User: The target is a Spo0A C-terminal domain-containing protein from Fournierella sp.: MNEQTYEQQLDRMLAELSVSKRLFGYPMLRRAVLLVAERPALIGAVTKELYPLVAAEFGMVPHQVEGAIRRALVSAWEKGDKMVQKVYFDHTISEKRGRPTNSEFIADLAERLRSGRVF

The starting design is a 69-residue minibinder: MPREGETEEEREERIRRKREKMRELMQEYEEYLRAIGLDPEDVSASSSLPGGFTAEELEERFFDYLESQ

Predicted structure:
């Protein structure tokens, strides 16, 4: 029922974070976030369960999914607005790490979808 | 992802087309990498390559190339 609303909200968040729609990782990241929003336990089994599910949907192998998502996030982090990134990931970013991991990025966005817009 | 009013057969065909489109695009990307002297397996395994390219930059350049076609 809420999947189309989740998709619209997710596309807005990805645009705010400067994740480019044309990259291989965009549709894979988008799908990964939607899956975790529906089934939060998947974030505890990213390599064993989440990536294989996404990979099957796109006819890929799990390591290709991981790499495509990572490249999309690296590009977004380099090109994106630092203040927007801080708003999204302030509680996730350490002073030395910078970019969140794939799992952290996915978990954060999925939680924002499930909460219906956090303050 | 199921869509309202979609039969099981329509869903399976939509997924099949999505997979085929992704496979074709990946093949074009691999051909692009080989054309510029890179081994797709090396690019896939590393985000940092000799010669000053990153895997992210190569993907961006590929899509710039496609848009110029």
């Amino acid at each position: 029922m809420n999947e189309q609303t989740y998709e619209q909200q997710l596309d807005r968040m990805l645009a705010e974070l400067s994740v480019s729609k044309r990259l291989f990782g965009y549709p894979m990241l988008r799908r990964a976030v939607l899956l975790v929003a529906e089934r939060p336990a998947l974030i505890g089994a990213v390599t064993k369960e989440l990536y294989p599910l996404v990979a099957a949907e796109f006819g890929m192998v799990p390591h290709q999914v991981e790499g495509a998502i990572r490249r999309a996030l690296v590009s977004a982090w380099e090109k994106g607005d630092k203040m927007v990134q801080k708003v999204y990931f302030d509680h996730t970013i350490s002073e030395k790490r910078g970019r969140p991991t794939n799992s952290e990025f996915i978990a954060d966005l999925a939680e924002r979808l499930r909460s219906g817009r956090v303050f | 992802m199921p869509r309202e009013g979609e039969t099981e057969e329509e869903r399976e065909e939509r997924i099949r087309r999505k997979r085929e489109k992704m496979r074709e695009l990946m093949q074009e990307y691999e051909e692009y990498l080989r054309a510029i002297g890179l081994d797709p397996e090396d690019v896939s395994a590393s985000s940092s390559l000799p010669g000053g390219f990153t895997a992210e930059e190569l993907e961006e350049r590929f899509f710039d190339y496609l848009e110029s076609q």

How does it sit?

Advisor: Two binder helices flank target F24. From helix 1, M22, L25, M26 and Y29 touch that ring, while K18 and R19 lie against target A56 to G59. From helix 3, E59, F62 and F63 also meet F24, and several acidic side chains pair with target R22, R71 and K79. All structures and binding outcomes here are computed from models, not measured.

User: What does the first trial, E59W in helix 3, do?

Advisor: It brings a large predicted loss. Binder E59 rests on target L23 and F24, hydrogen-bonds to the F24 backbone and forms a salt bridge with R71. Tryptophan is bulky and uncharged, and the variant has no reliable placement.

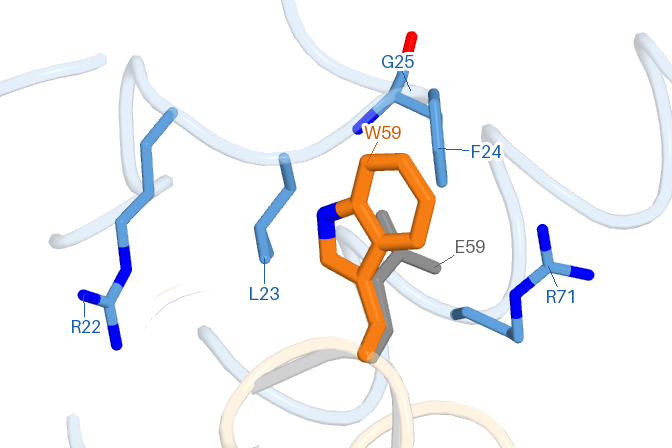
E59W near target L23, F24 and R71, with the old side chain gray, the new one orange and target residues blue. Here and below, any dashes link polar atoms that lie close in one sampled model; the discussion ignores those that don't recur across predictions.

User: And E56M, a turn earlier?

Advisor: Predicted binding is about the same. Methionine keeps the glutamate's contacts with target R71 and V74 and adds S75, suggesting that the charge is dispensable here. The starting design remains the current lead.

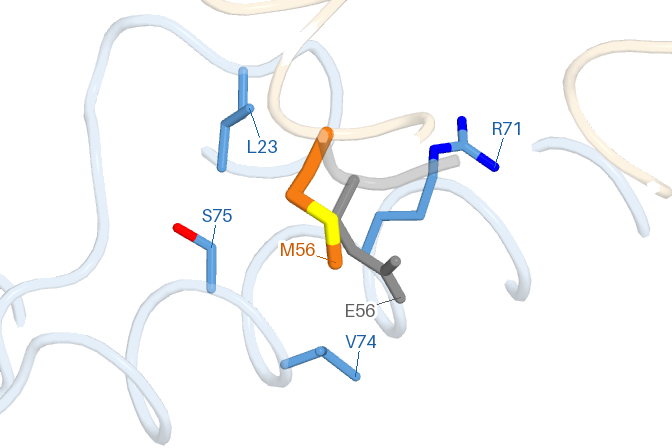
E56M beside target R71, V74 and S75.

User: How does E59I fare?

Advisor: Predicted binding is much weaker, and the pose is uncertain. Isoleucine is far smaller than tryptophan, so the likely shared problem is losing the carboxylate that engages target R71 and the F24 backbone.

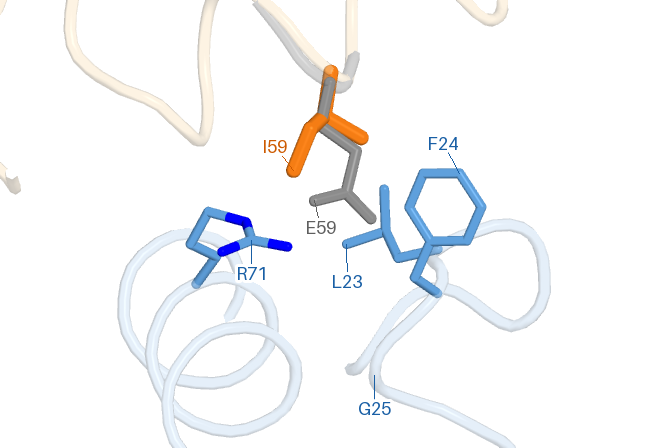
E59I beside target L23, F24 and R71.

User: What about K18R with R19F, in helix 1?

Advisor: The pair gives a predicted loss. Binder R18 keeps the salt bridge to target E57 but sits near the like-charged R31. F19 lies along target A56 to G59 without arginine's hydrogen bond to the A56 backbone. Neither mutation can be singled out.

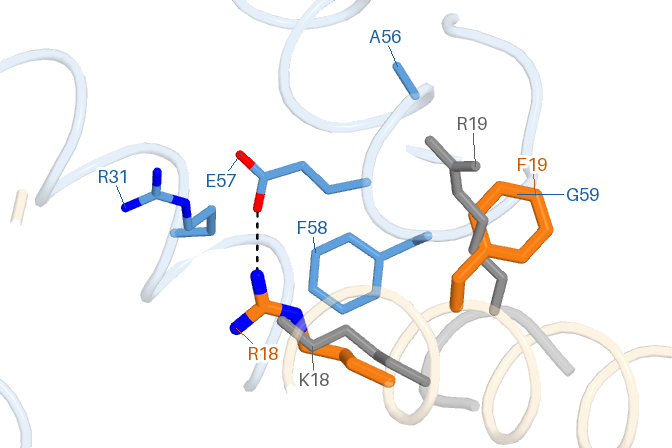
K18R and R19F with target R31, A56, E57 and F58.

User: L25Y together with E56R?

Advisor: The predicted loss is large, with no dependable pose. Tyrosine could crowd target F24, which leucine touches, or arginine could repel target R71, but the trial cannot separate these possibilities.

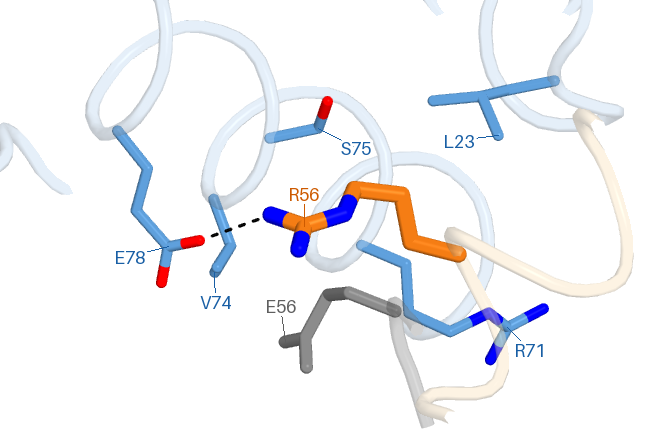
E56R near target R71, V74 and E78.

User: What happens with F62Q in helix 3?

Advisor: Predicted binding falls sharply, and the binder has no clear placement. Its F62 lies against target F24, and a polar amide is probably a poor substitute for that aromatic contact.

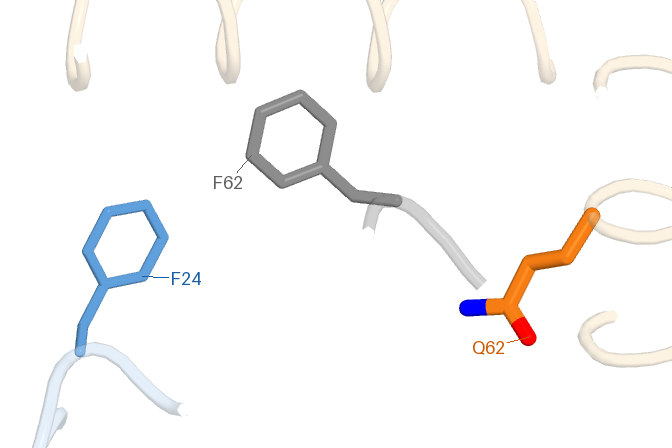
F62Q beside target F24.

User: And F62Y with F63N?

Advisor: This is a large predicted loss, without a trustworthy pose. Tyrosine adds a hydroxyl beside target F24, while asparagine removes a ring that covers target R22, L23 and F24. Either could disturb the nonpolar packing.

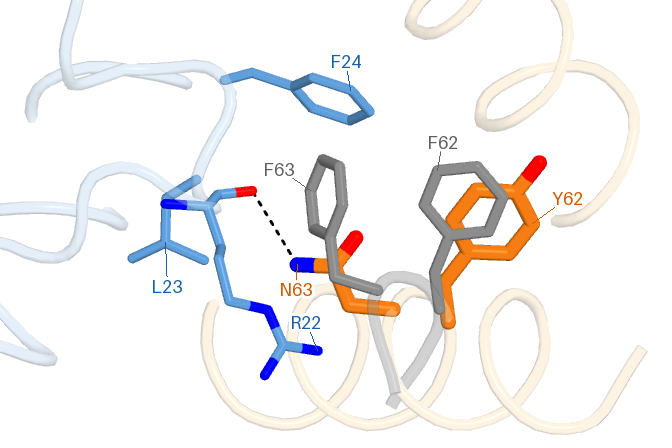
F62Y and F63N with target R22, L23 and F24.

User: How about R19A with E60S?

Advisor: Predicted binding is weaker. Alanine retains only the contact with target F58. Serine merely grazes target R22 and L23, giving up glutamate's salt bridges to R22 and K79 and its hydrogen bond to S75. Shortening either side chain could be responsible.

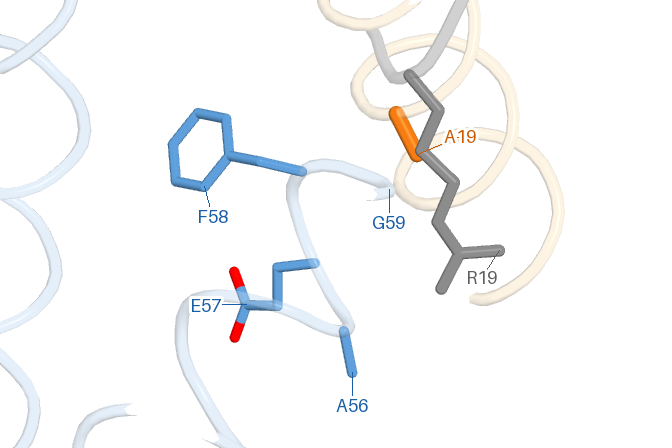
R19A beside target A56, F58 and G59.

User: What does D64A in helix 3 do?

Advisor: It gives a predicted gain and becomes the current lead. Aspartate's salt bridge to target R22 disappears, and binder E60 trades its own bridge to R22 for packing. The contacts do not explain the gain, though alanine generally suits a helix better than aspartate.

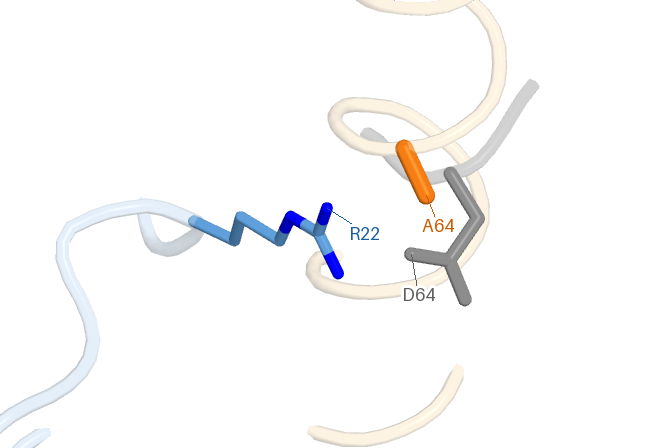
D64A beside target R22.

User: And K18N?

Advisor: Predicted binding is stronger, so the current lead now carries D64A and K18N. Asparagine still touches target F58, but loses lysine's salt bridge to E57 and its positive charge near R31. Binder R14 takes over both the bridge and that unfavorable proximity, so relief of repulsion is a doubtful explanation. Binder I15 newly rests on target E57, which may help.

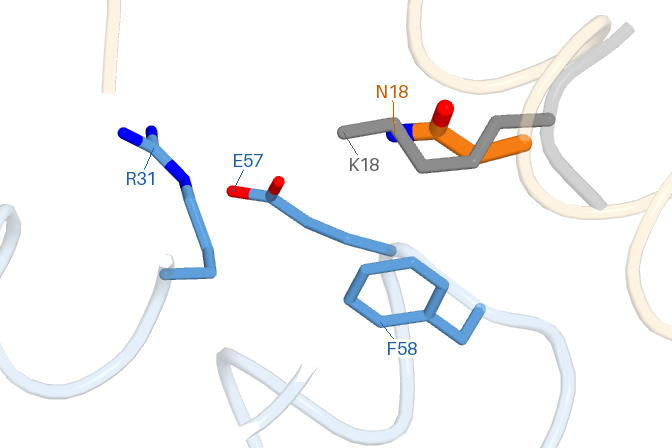
K18N with target R31, E57 and F58.

User: What about E4R, in the binder's opening loop?

Advisor: Predicted binding is essentially unchanged, so it is not kept. Glutamate touches target N2, whereas arginine finds no lasting partner, suggesting that this contact contributes little.

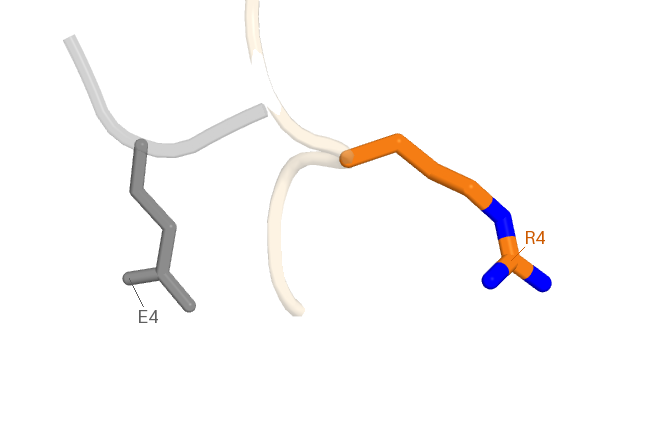
E4R, with no target residue close enough to be drawn.

User: M22V with E60Q?

Advisor: They cause a large predicted loss and leave the pose unresolved. Binder M22 reaches target F24, M28, F58 and M60, a nonpolar pocket that the shorter valine may underfill. Glutamine cannot keep glutamate's salt bridge to target K79. Their separate effects are unknown.

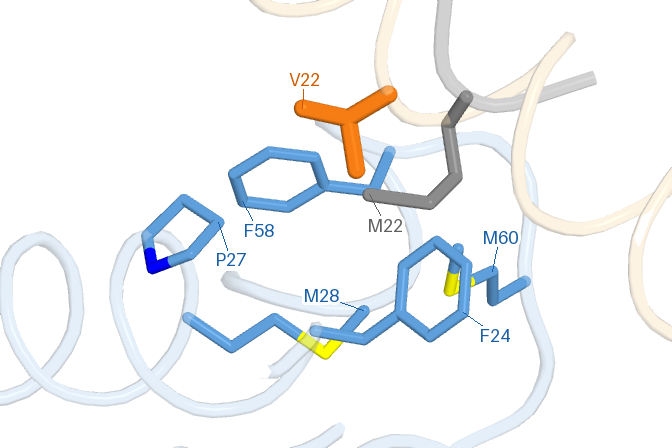
M22V among target F24, M28, F58 and M60.

User: How do R19L and E59F fare together?

Advisor: Predicted binding is far weaker, with no convincing placement. Leucine cannot make arginine's hydrogen bond to target A56, and phenylalanine cannot form a salt bridge with target R71. The earlier trials at binder position 59 suggest that E59F could suffice to explain this.

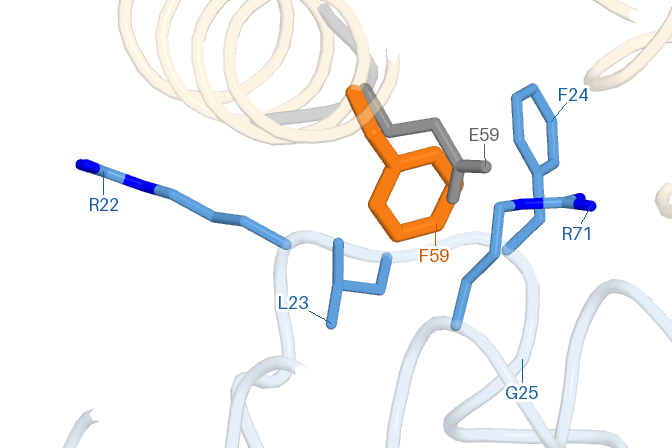
E59F beside target L23, F24 and R71.

User: And E59Y alone?

Advisor: The predicted loss is large, and the pose is again uncertain. Tyrosine can hydrogen-bond, but apparently cannot replace a carboxylate placed between target R71 and the F24 backbone.

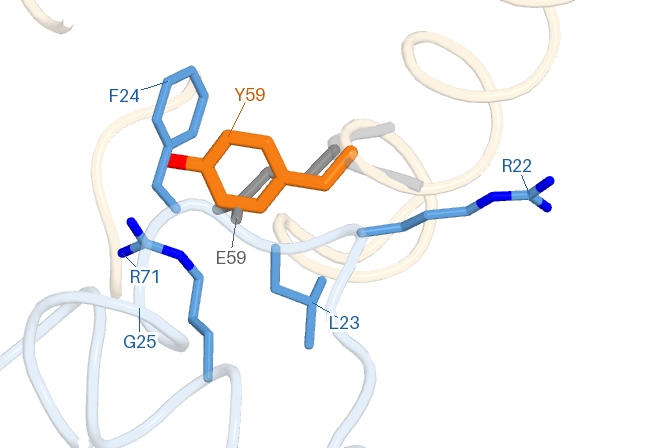
E59Y beside target L23, F24 and R71.

User: What does R19K do?

Advisor: Predicted binding holds level, and the current lead stays. Lysine still lies on target F58 and G59 but drops the hydrogen bond to A56, so that bond appears optional.

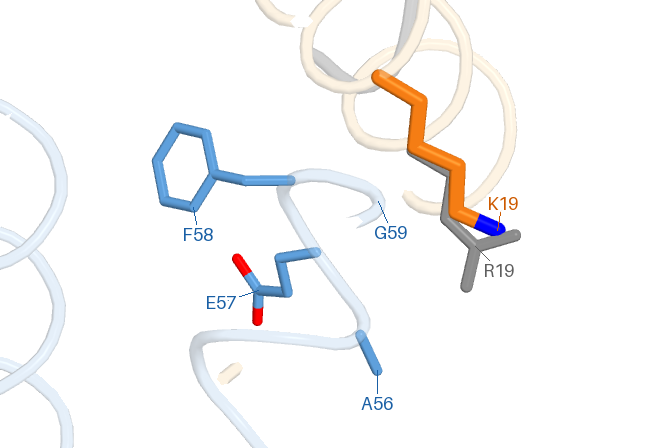
R19K with target A56, F58 and G59.

User: What about Y29R in helix 1, with A64D?

Advisor: There is no clear predicted change, and neither is kept. Arginine touches target F24 as tyrosine does, and the salt bridges from binder D64 and E60 to target R22 return. Since removing D64 gives a predicted gain earlier, the two mutations might offset each other.

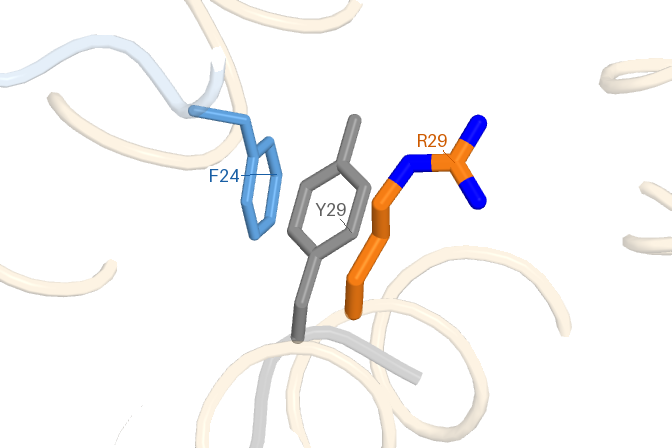
Y29R beside target F24.

User: And E60D?

Advisor: It produces a predicted loss. In the current lead, glutamate hydrogen-bonds to target S20, rests on R22 and L23, and pairs with K79. Aspartate contacts only R22, forming a salt bridge there. The charge is the same, so reach probably matters.

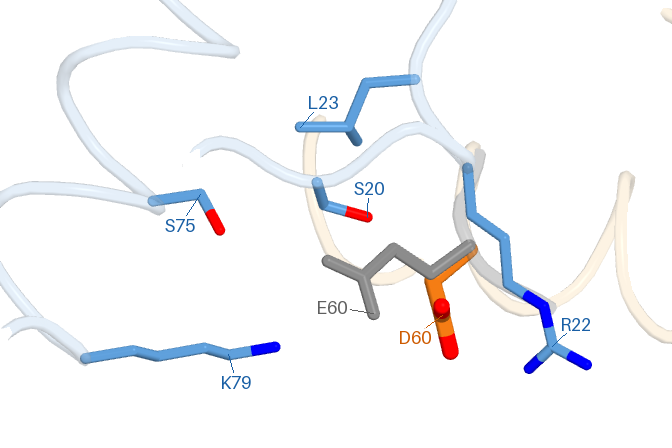
E60D with target S20, R22, L23 and K79.

User: How about S44A in helix 2, with E56Q?

Advisor: Predicted binding is stronger, making this the current lead. Binder position 44 has no lasting target contact either way, and glutamine touches target R71 and S75 just as glutamate does. The contacts neither explain the gain nor show which mutation supplies it.

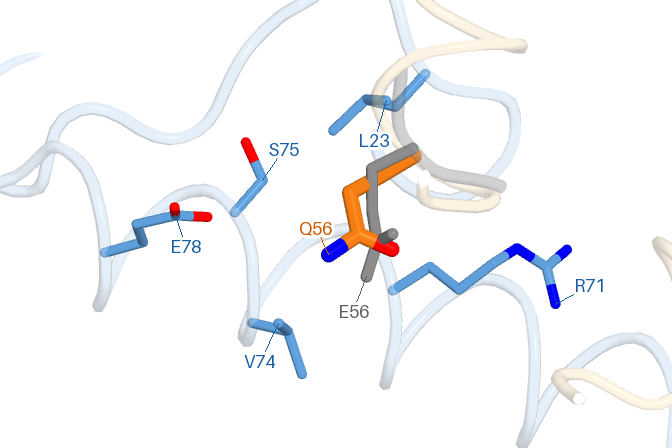
E56Q near target R71, V74 and S75.

User: Which design is best overall?

Advisor: The one carrying K18N, S44A, E56Q and D64A, which has a confidently modeled interface and a large predicted gain over the start: MPREGETEEEREERIRRNREKMRELMQEYEEYLRAIGLDPEDVAASSSLPGGFTAQELEERFFAYLESQ

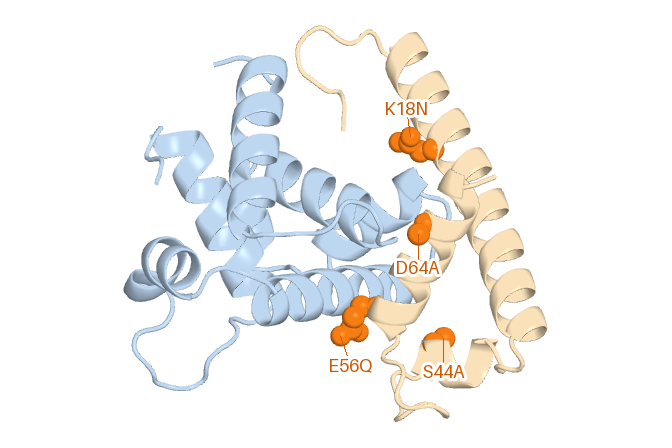
The final complex, with the target pale blue, the binder pale orange and side chains that differ from the start as orange spheres.

User: What does this target want from a binder?

Advisor: The predictions favor nonpolar packing around target F24, with two glutamates alongside. Binder E59 engages target R71 and the F24 backbone, and every replacement tried, all aromatic or aliphatic, comes with a large predicted loss. Binder E60 reaches target K79, where the shorter aspartate falls short. Phenylalanine is favored over glutamine at binder position 62. M22 and F63 also look worth keeping for their broad nonpolar contacts, although they change only in paired mutations.

The edges are more permissive. Binder position 18 favors asparagine over lysine, 19 accepts arginine or lysine, 56 tolerates uncharged side chains, and 64 favors alanine over aspartate. The predictions argue against replacing the two key glutamates, making the core polar, or assuming that more salt bridges to target R22 mean stronger binding.